# Editing a minibinder against a Brassica cretica protein

The target is a pectinesterase inhibitor domain-containing protein from Brassica cretica.

Target sequence: MDKKASHGIELPLRDCIKLYTDGKDYLNQALKNVKSSNYRNASVHLSAALDAPTTCETGFKETIHKKSPVAKVNKALFQKILIPLAFSNMM

Starting minibinder: DDDDARFRRLKRRFADRFGKYGDDDGFANLRRRFRRVARHVFGDEDVDFFADLFRDFLRGDLEAYRELKRFFRKYAKEFADYFRRDFADFFFQ

A model of the two together, with the target as the first chain:
């Protein structure tokens, strides 16, 4: 997928892309769960999807000891998932 | 009652997750997202009221929790439709 980068961010960025791919799959499962009124499983899958932005940021901090170049994207994704997670937990 | 016990569990769960975003900037961004959701689901009426319910819930307001739950349950289909569309747009950008 990604070409090797000469800036030393290639590995943590590659990990984030995998996390986003897994996160997208969890979100799709959660939306199917909501459609079938399975709010317990929706909550489980939404919680798993929250791992993508969270783990991505941790990976950059542990690798280059800096805030990631995708921090705004991760914050936005986290907040996007939080709302349907609240929905699923309150149904 | 069952609402009170569930309220305390969920408040703690979401407060832990949101504690890193509990400053003014974090709440402002989340409030803006709640307003966008509310505007799409039930129009311009009650947009600001709904947007503040999650903040009040995190601050320990049991009635805010009950109102938020009531809105989610009343408009469950509209919320589900919005979430599907919202996430599809995000991952395709």
């Amino acid at each position: 997928m990604d070409k090797k980068a000469s800036h030393g961010i290639e590995l943590p960025l590659r990990d984030c892309i995998k996390l986003y791919t897994d996160g997208k799959d969890y979100l799709n499962q959660a939306l199917k769960n909501v459609k079938s009124s399975n709010y317990r499983n929706a909550s489980v899958h939404l919680s798993a999807a929250l791992d993508a932005p969270t783990t991505c940021e941790t990976g950059f901090k542990e690798t280059i000891h800096k805030k990631s170049p995708v921090a705004k994207v991760n914050k936005a994704l986290f907040q996007k998932i939080l709302i349907p997670l609240a929905f699923s937990n309150m149904m | 009652d069952d609402d009170d016990a569930r309220f305390r569990r969920l408040k703690r769960r979401f407060a832990d997750r949101f504690g890193k975003y509990g400053d003014d900037d974090g709440f402002a961004n989340l409030r803006r997202r709640f307003r966008r959701v509310a505007r799409h689901v039930f129009g311009d009426e009650d947009v600001d009221f709904f947007a503040d319910l999650f903040r009040d819930f995190l601050r320990g307001d049991l009635e805010a929790y009950r109102e938020l739950k009531r809105f989610f349950r009343k408009y469950a289909k509209e919320f589900a439709d919005y979430f599907r569309r919202d996430f599809a747009d995000f991952f395709f950008q």

All structures and outcomes here are model-based predictions, and none has been tested experimentally.

## 1. p.Phe83Leu and p.Asp86Trp

Provided p.Phe83Leu and p.Asp86Trp are present in helix 5, the binder's hold is predicted to loosen greatly. Leu83 keeps target Pro84 and Phe87 but trades Ile83 for Val34 and Tyr39. Trp86 gives up a salt bridge to target Lys80, instead hydrogen-bonding to its backbone and lying against Leu27, Ile81 and Pro84. Contacts also shift in other helices, so the bulky indole or the lost phenyl ring may reseat the binder unfavorably. The starting design remains the current lead.

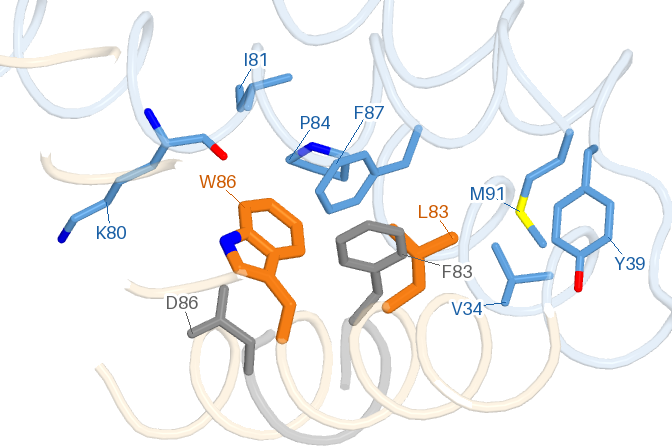
p.Phe83Leu and p.Asp86Trp near target Val34, Tyr39, Lys80 and Pro84, with the old binder laid onto the new pose (old side chains gray, new orange, target blue). Only one of the repeated predictions is pictured each time, with dashes for its possible hydrogen bonds; the text counts only contacts that most of the models share.

## 2. p.Phe54Leu, p.Phe57Leu and p.Lys69Glu

Predicted binding by the variant with p.Phe54Leu, p.Phe57Leu and p.Lys69Glu trails far behind that of the current lead. In the lead, Phe54 of helix 3 covers target Leu82 and Ala86, while Phe57 and helix 4's Lys69 meet target Met90. The candidate has no reliable pose and is dropped. Smaller side chains may underfill this hydrophobic surface, though the charge reversal could also matter.

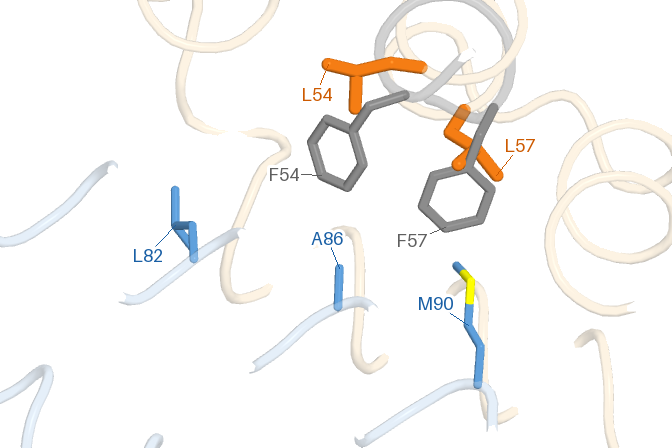
p.Phe54Leu and p.Phe57Leu with target Leu82, Ala86 and Met90.

## 3. p.Arg13His and p.Phe14Ala

Against the current lead, p.Arg13His with p.Phe14Ala likely ties on predicted binding. In helix 1, Arg13 hydrogen-bonds to target Ser47 and Asn89, and Phe14 rests on target Leu82, Leu85 and Ala86. Both replacements only graze the target, while binder Phe18 picks up target Phe78. Neither large side chain seems essential, but the edits are not kept.

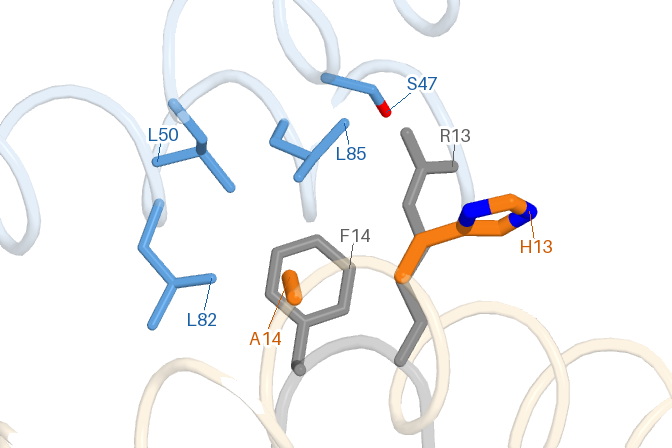
p.Arg13His and p.Phe14Ala near target Ser47, Leu50, Leu82 and Leu85, with the old binder laid onto the new pose.

## 4. p.Phe54Tyr, p.Phe72Ala and p.Phe87Met

For p.Phe54Tyr, p.Phe72Ala and p.Phe87Met together, the computed call is much worse. The edits span helices 3, 4 and 5, and leave the binder's placement uncertain. Alanine removes the ring that covers target Ala86, Phe87 and Met90, plausibly opening a cavity. However, Tyr54 also brings a hydroxyl to a nonpolar site, and Met87 replaces a rigid ring beside target Leu27 and Pro84 with a flexible chain. The candidate is discarded with no single cause identified.

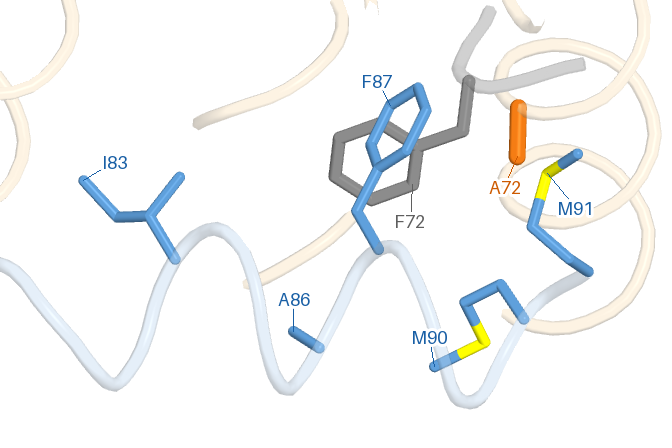
p.Phe72Ala with target Ile83, Ala86, Phe87, Met90 and Met91.

## 5. p.Arg84Ile, p.Phe87Tyr and p.Phe91Gln

The binder with p.Arg84Ile, p.Phe87Tyr and p.Phe91Gln is predicted to underperform the current lead badly. The original helix 5 residues line target Lys24, Leu27 and Leu31, with Phe87 also reaching target Ile81 and Pro84. No dependable pose emerges for the candidate, which is set aside. Burying a hydroxyl or an amide without a partner is costly, which may be the trouble at binder positions 87 and 91.

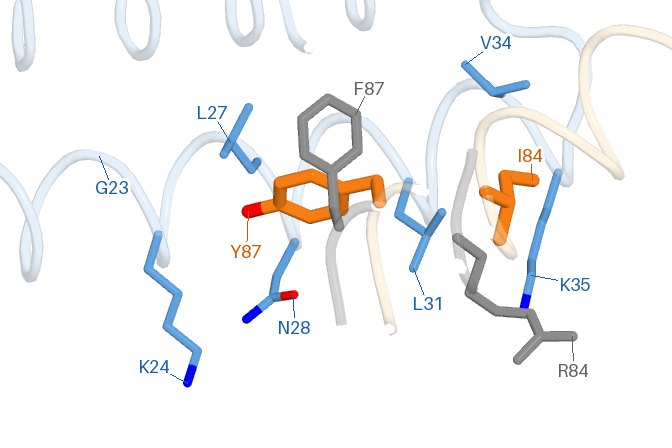
p.Phe87Tyr and p.Arg84Ile near target Lys24, Leu27, Leu31 and Lys35.

## 6. p.Phe14Leu, p.Arg17His and p.Phe71Ala

For p.Phe14Leu, p.Arg17His and p.Phe71Ala, predicted binding to the target is higher. In helix 1, Leu14 retains only target Leu82, while His17 keeps target Phe78 and exchanges Leu50 for Thr54. Position 71, in helix 4, makes no lasting target contact either way. Elsewhere, binder Asp23 gains a salt bridge to target Lys75, and binder Arg33 no longer sits near the like-charged target Lys80, although binder Arg13 loses its bond to target Asn89.

The smaller side chains may let the binder settle better, but no edit can be credited alone. All three enter the current lead.

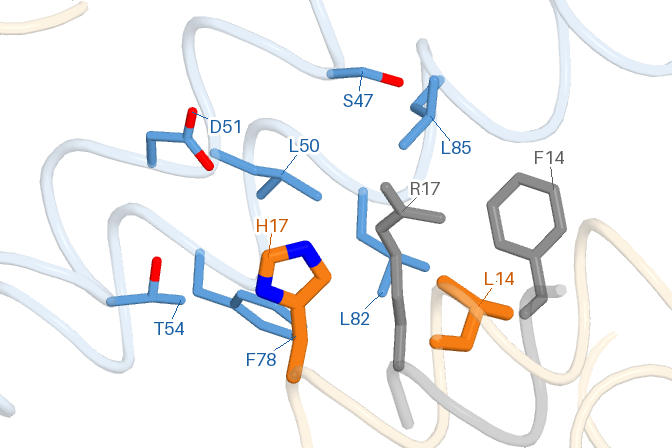
p.Arg17His and p.Phe14Leu near target Leu50, Thr54, Phe78 and Leu82.

## 7. p.Phe72Tyr, p.Phe83Leu and p.Phe90Tyr

Provided p.Phe72Tyr, p.Phe83Leu and p.Phe90Tyr are present, the modelled hold loosens sharply. In the lead, helix 4's Phe72 meets target Phe87 and Met90. From helix 5, Phe83 covers target Ile83, Pro84 and Phe87, and Phe90 touches target Leu27 and Lys80. The candidate cannot be placed with confidence and is rejected. Leu83 recurs from candidate 1, which makes it a suspect, though the added hydroxyls could equally disturb these mostly nonpolar contacts.

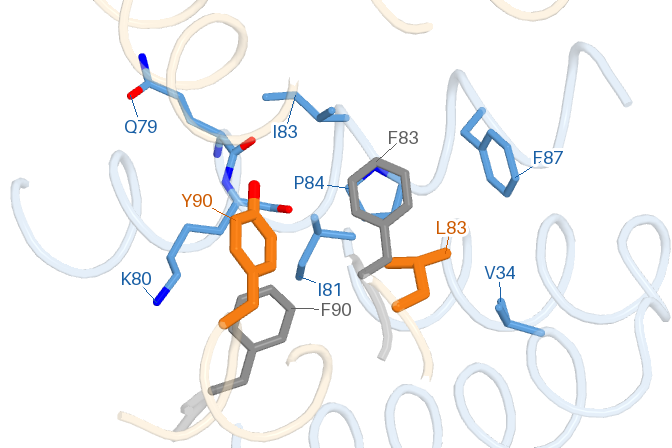
p.Phe90Tyr and p.Phe83Leu near target Lys80, Ile83, Pro84 and Phe87, with the variant laid onto the earlier design's pose.

## 8. p.Phe91Tyr

Predicted binding by the p.Phe91Tyr variant resembles that of the current lead. Near the end of helix 5, the ring stays against target Lys24, leaves Leu27 and gains a hydrogen bond to Asn28. A polar group seems acceptable where it finds a partner, but the exchange brings no clear benefit. Phe91 stays.

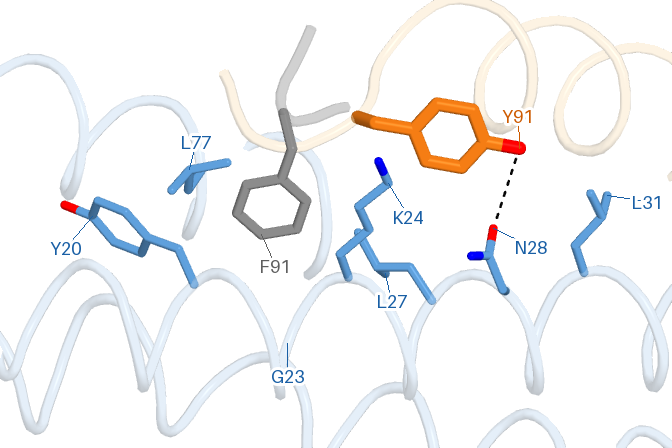
p.Phe91Tyr near target Lys24, Leu27, Asn28 and Leu31.

## 9. p.Leu14Ile, p.Phe83Tyr and p.Phe91Met

Against the current lead, p.Leu14Ile, p.Phe83Tyr and p.Phe91Met together are expected to tie on binding. Ile14 preserves helix 1's contact with target Leu82. In helix 5, Tyr83 holds only target Pro84 and Met91 only target Leu27. Binder position 91 apparently needs no ring, while the tolerated Tyr83 hints that an aromatic suits that site better than leucine. The lead is unchanged.

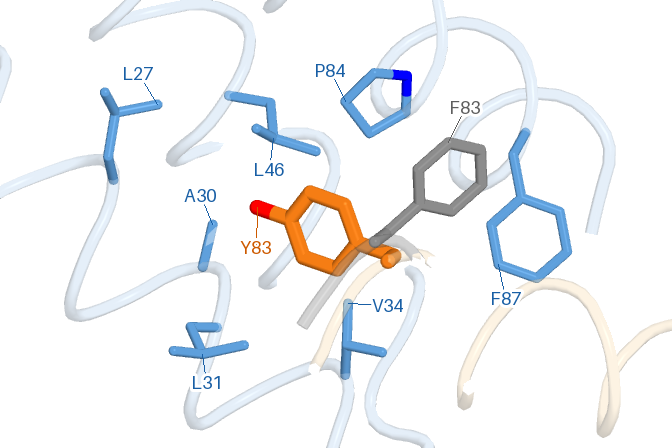
p.Phe83Tyr near target Leu27, Val34, Pro84 and Phe87.

## 10. p.Tyr65Ile and p.Phe79Ile

The predicted call on p.Tyr65Ile with p.Phe79Ile is far worse. Ile65, in helix 4, loses the tyrosine's contact with target Met90. Ile79, in helix 5, keeps target Phe87 and adds Met91, but binder Arg73 loses its hydrogen bond to that methionine's backbone. Short, branched side chains may support this region less well than rings. A new salt bridge from binder Asp2 to target Arg40 does not rescue the candidate, and it is dropped.

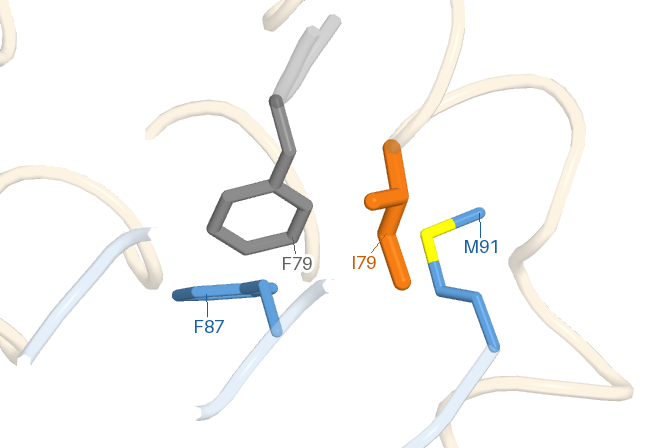
p.Phe79Ile with target Phe87 and Met91.

## 11. p.Tyr21Thr and p.Arg84His

The binder with p.Tyr21Thr and p.Arg84His roughly matches the current lead in predicted binding. In helix 1, Tyr21 hydrogen-bonds to the backbone of target Pro53 and touches Glu57 and Phe78, whereas Thr21 makes no persistent contact. His84, in helix 5, meets target Leu31 and Lys35 just as arginine does. The contacts do not explain why losing the tyrosine costs so little. Neither edit is retained.

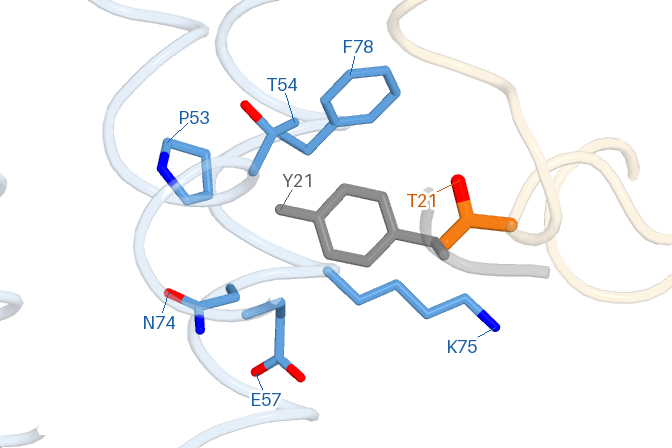
p.Tyr21Thr near target Pro53, Glu57, Lys75 and Phe78.

## 12. p.Phe87Leu

For p.Phe87Leu, computed binding to the target is higher. In the current lead, this helix 5 ring sits among target Ala30, Leu31, Leu46 and Pro84. Leucine keeps only Ala30 and Leu31, but binder Ala80 now reaches target Phe87, and binder Arg33 rests against target Lys80 and Ile83. A compact hydrophobic side chain probably lets its neighbors seat more closely. This edit stands alone, so it earns the credit and joins the current lead.

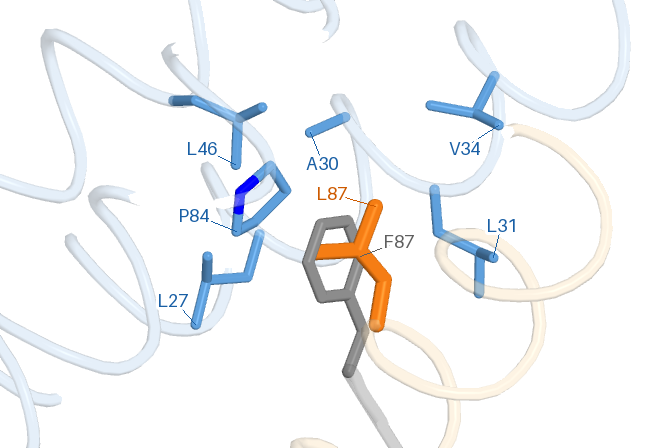
p.Phe87Leu near target Ala30, Leu31, Leu46 and Pro84.

## 13. p.Tyr21Phe and p.Gly26Ile

Provided p.Tyr21Phe and p.Gly26Ile are present, the binder's hold is predicted to tighten. Phe21 forfeits the hydrogen bond to target Pro53 but lies against Pro53, Thr54 and Glu57 as well as Asn74, Lys75 and Phe78. In helix 2, Gly26 scarcely reaches the target, whereas Ile26 covers target Phe78 and Gln79. Binder His17 also gains target Leu50 and Asp51.

Fuller nonpolar coverage around target Phe78 is a plausible reason, though the two edits' shares are unknown. Both pass into the current lead.

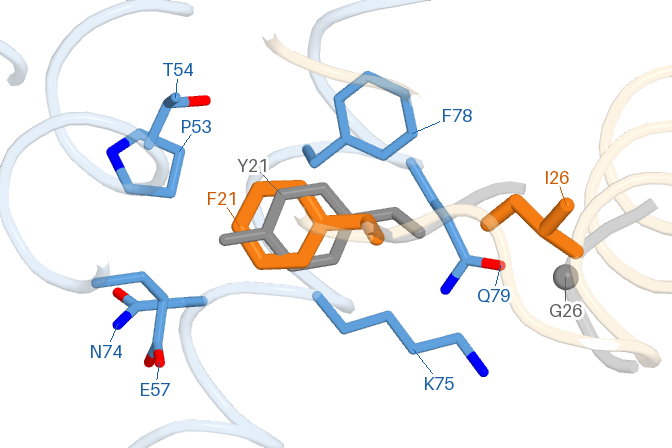
p.Tyr21Phe and p.Gly26Ile near target Pro53, Thr54, Lys75, Phe78 and Gln79.

## 14. p.Ala88Thr

Modelled binding by the p.Ala88Thr variant is similar to that of the current lead. Ala88, in helix 5, rests against target Leu31, which threonine merely brushes. Binder Asn29 also loses a hydrogen bond to target Gln79. The larger, more polar side chain seems to add nothing useful, so alanine stays.

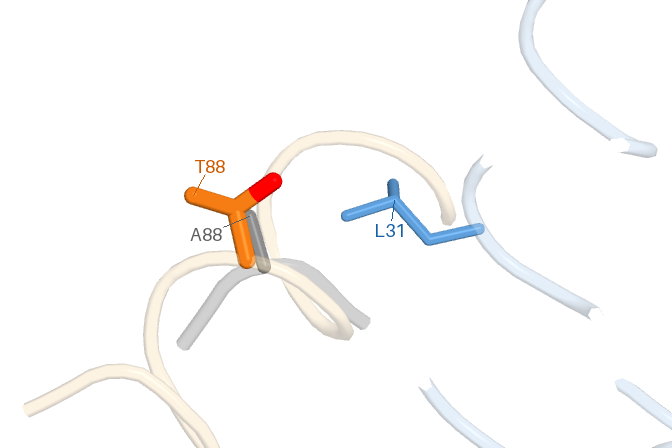
p.Ala88Thr beside target Leu31.

## 15. p.Lys20Arg and p.Arg84Val

Against the current lead, p.Lys20Arg with p.Arg84Val likely ties on computed binding. Arg20 preserves helix 1's hydrogen bond to target Thr58 and adds contact with Glu57, but approaches the positively charged Lys61. Val84 extends helix 5's contact from target Lys35 to Leu31 and Val34, while binder Ala88 loses target Leu31. Gains and losses may cancel, and neither edit is adopted.

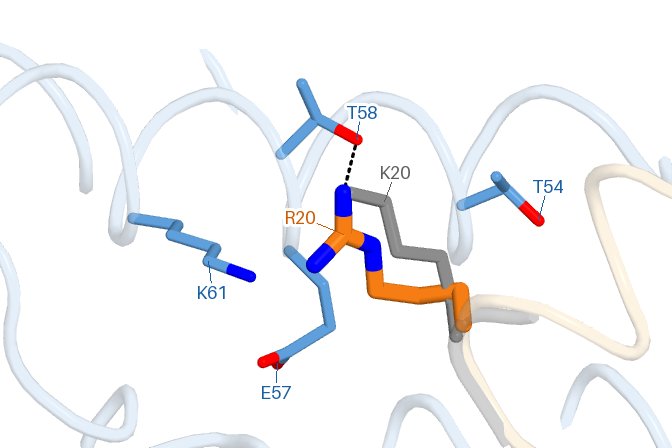
p.Lys20Arg with target Thr54, Glu57, Thr58 and Lys61.

## 16. p.Phe92Leu

For p.Phe92Leu, the predicted call is no real difference. This residue lies in the loop after helix 5, and neither side chain engages the target consistently, which fits the neutral result. Phe92 remains.

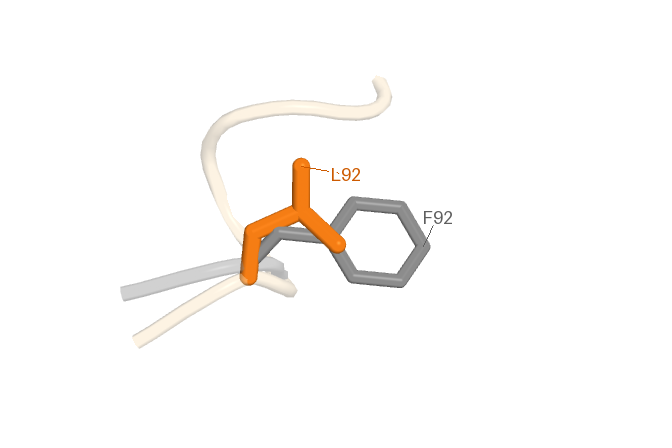
p.Phe92Leu, with no target residue close enough to draw.

## 17. p.Arg13Leu, p.Arg33Glu and p.Arg84Val

The binder with p.Arg13Leu, p.Arg33Glu and p.Arg84Val is predicted to underperform the current lead. Leu13 gains target Leu85, and Val84 repeats its contacts from candidate 15. In helix 2, Glu33 forms a salt bridge with target Lys80 but loses Ile83. Meanwhile, binder His17 loses its hydrogen bonds to target Asp51 and Thr54, and binder Lys20 its bond to target Thr58. The new charge pairing apparently cannot offset the disturbance along helix 1. Val84's earlier tolerance points tentatively to the other edits, and none is kept.

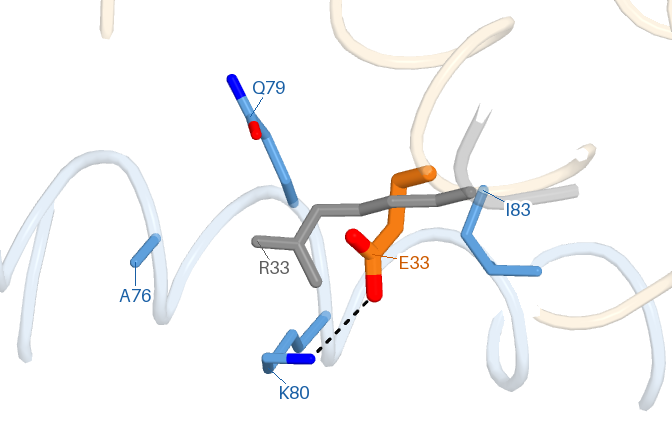
p.Arg33Glu with target Ala76, Gln79, Lys80 and Ile83.

## What the predictions favor

The best design is candidate 13, carrying p.Phe14Leu, p.Arg17His, p.Tyr21Phe, p.Gly26Ile, p.Phe71Ala and p.Phe87Leu. Its interface is modelled with confidence, and its predicted binding is far better than the starting design's.

Final sequence: DDDDARFRRLKRRLADHFGKFGDDDIFANLRRRFRRVARHVFGDEDVDFFADLFRDFLRGDLEAYRELKRAFRKYAKEFADYFRRDLADFFFQ

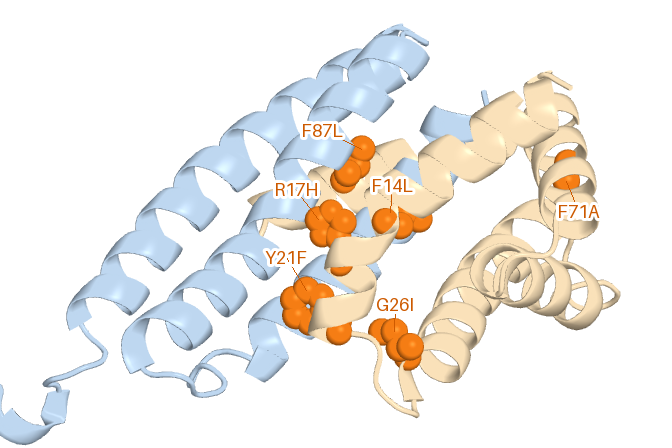
The whole final complex, with the target pale blue, the binder pale orange and side chains that differ from the start as orange spheres.

The predictions favor broad hydrophobic coverage of the target from Phe78 to Met91. Binder Phe18, Phe21 and Ile26 surround target Phe78, while binder Leu14 and Leu30 cover target Leu82. Aromatics at binder positions 54, 57, 65, 72, 79 and 83 cover target Ile83, Pro84, Ala86, Phe87 and Met90. They are best preserved, since every candidate that replaces one with a nonaromatic residue fares far worse, although always alongside other edits.

Beside target Ala30 and Leu31, the predictions prefer a compact leucine at binder position 87, the only gain traced to a single edit. Binder positions 14, 84, 91 and 92 allow more variety.

Polar contacts complete the modelled interface: binder His17 pairs with target Asp51 and Thr54, binder Lys20 with target Thr58, binder Asp23 with target Lys75, and binder Arg73 with the backbone of target Met90 and Met91. The predictions argue against stripping rings from the central surface, and suggest caution about burying unpartnered polar groups or adding a salt bridge at the expense of existing contacts.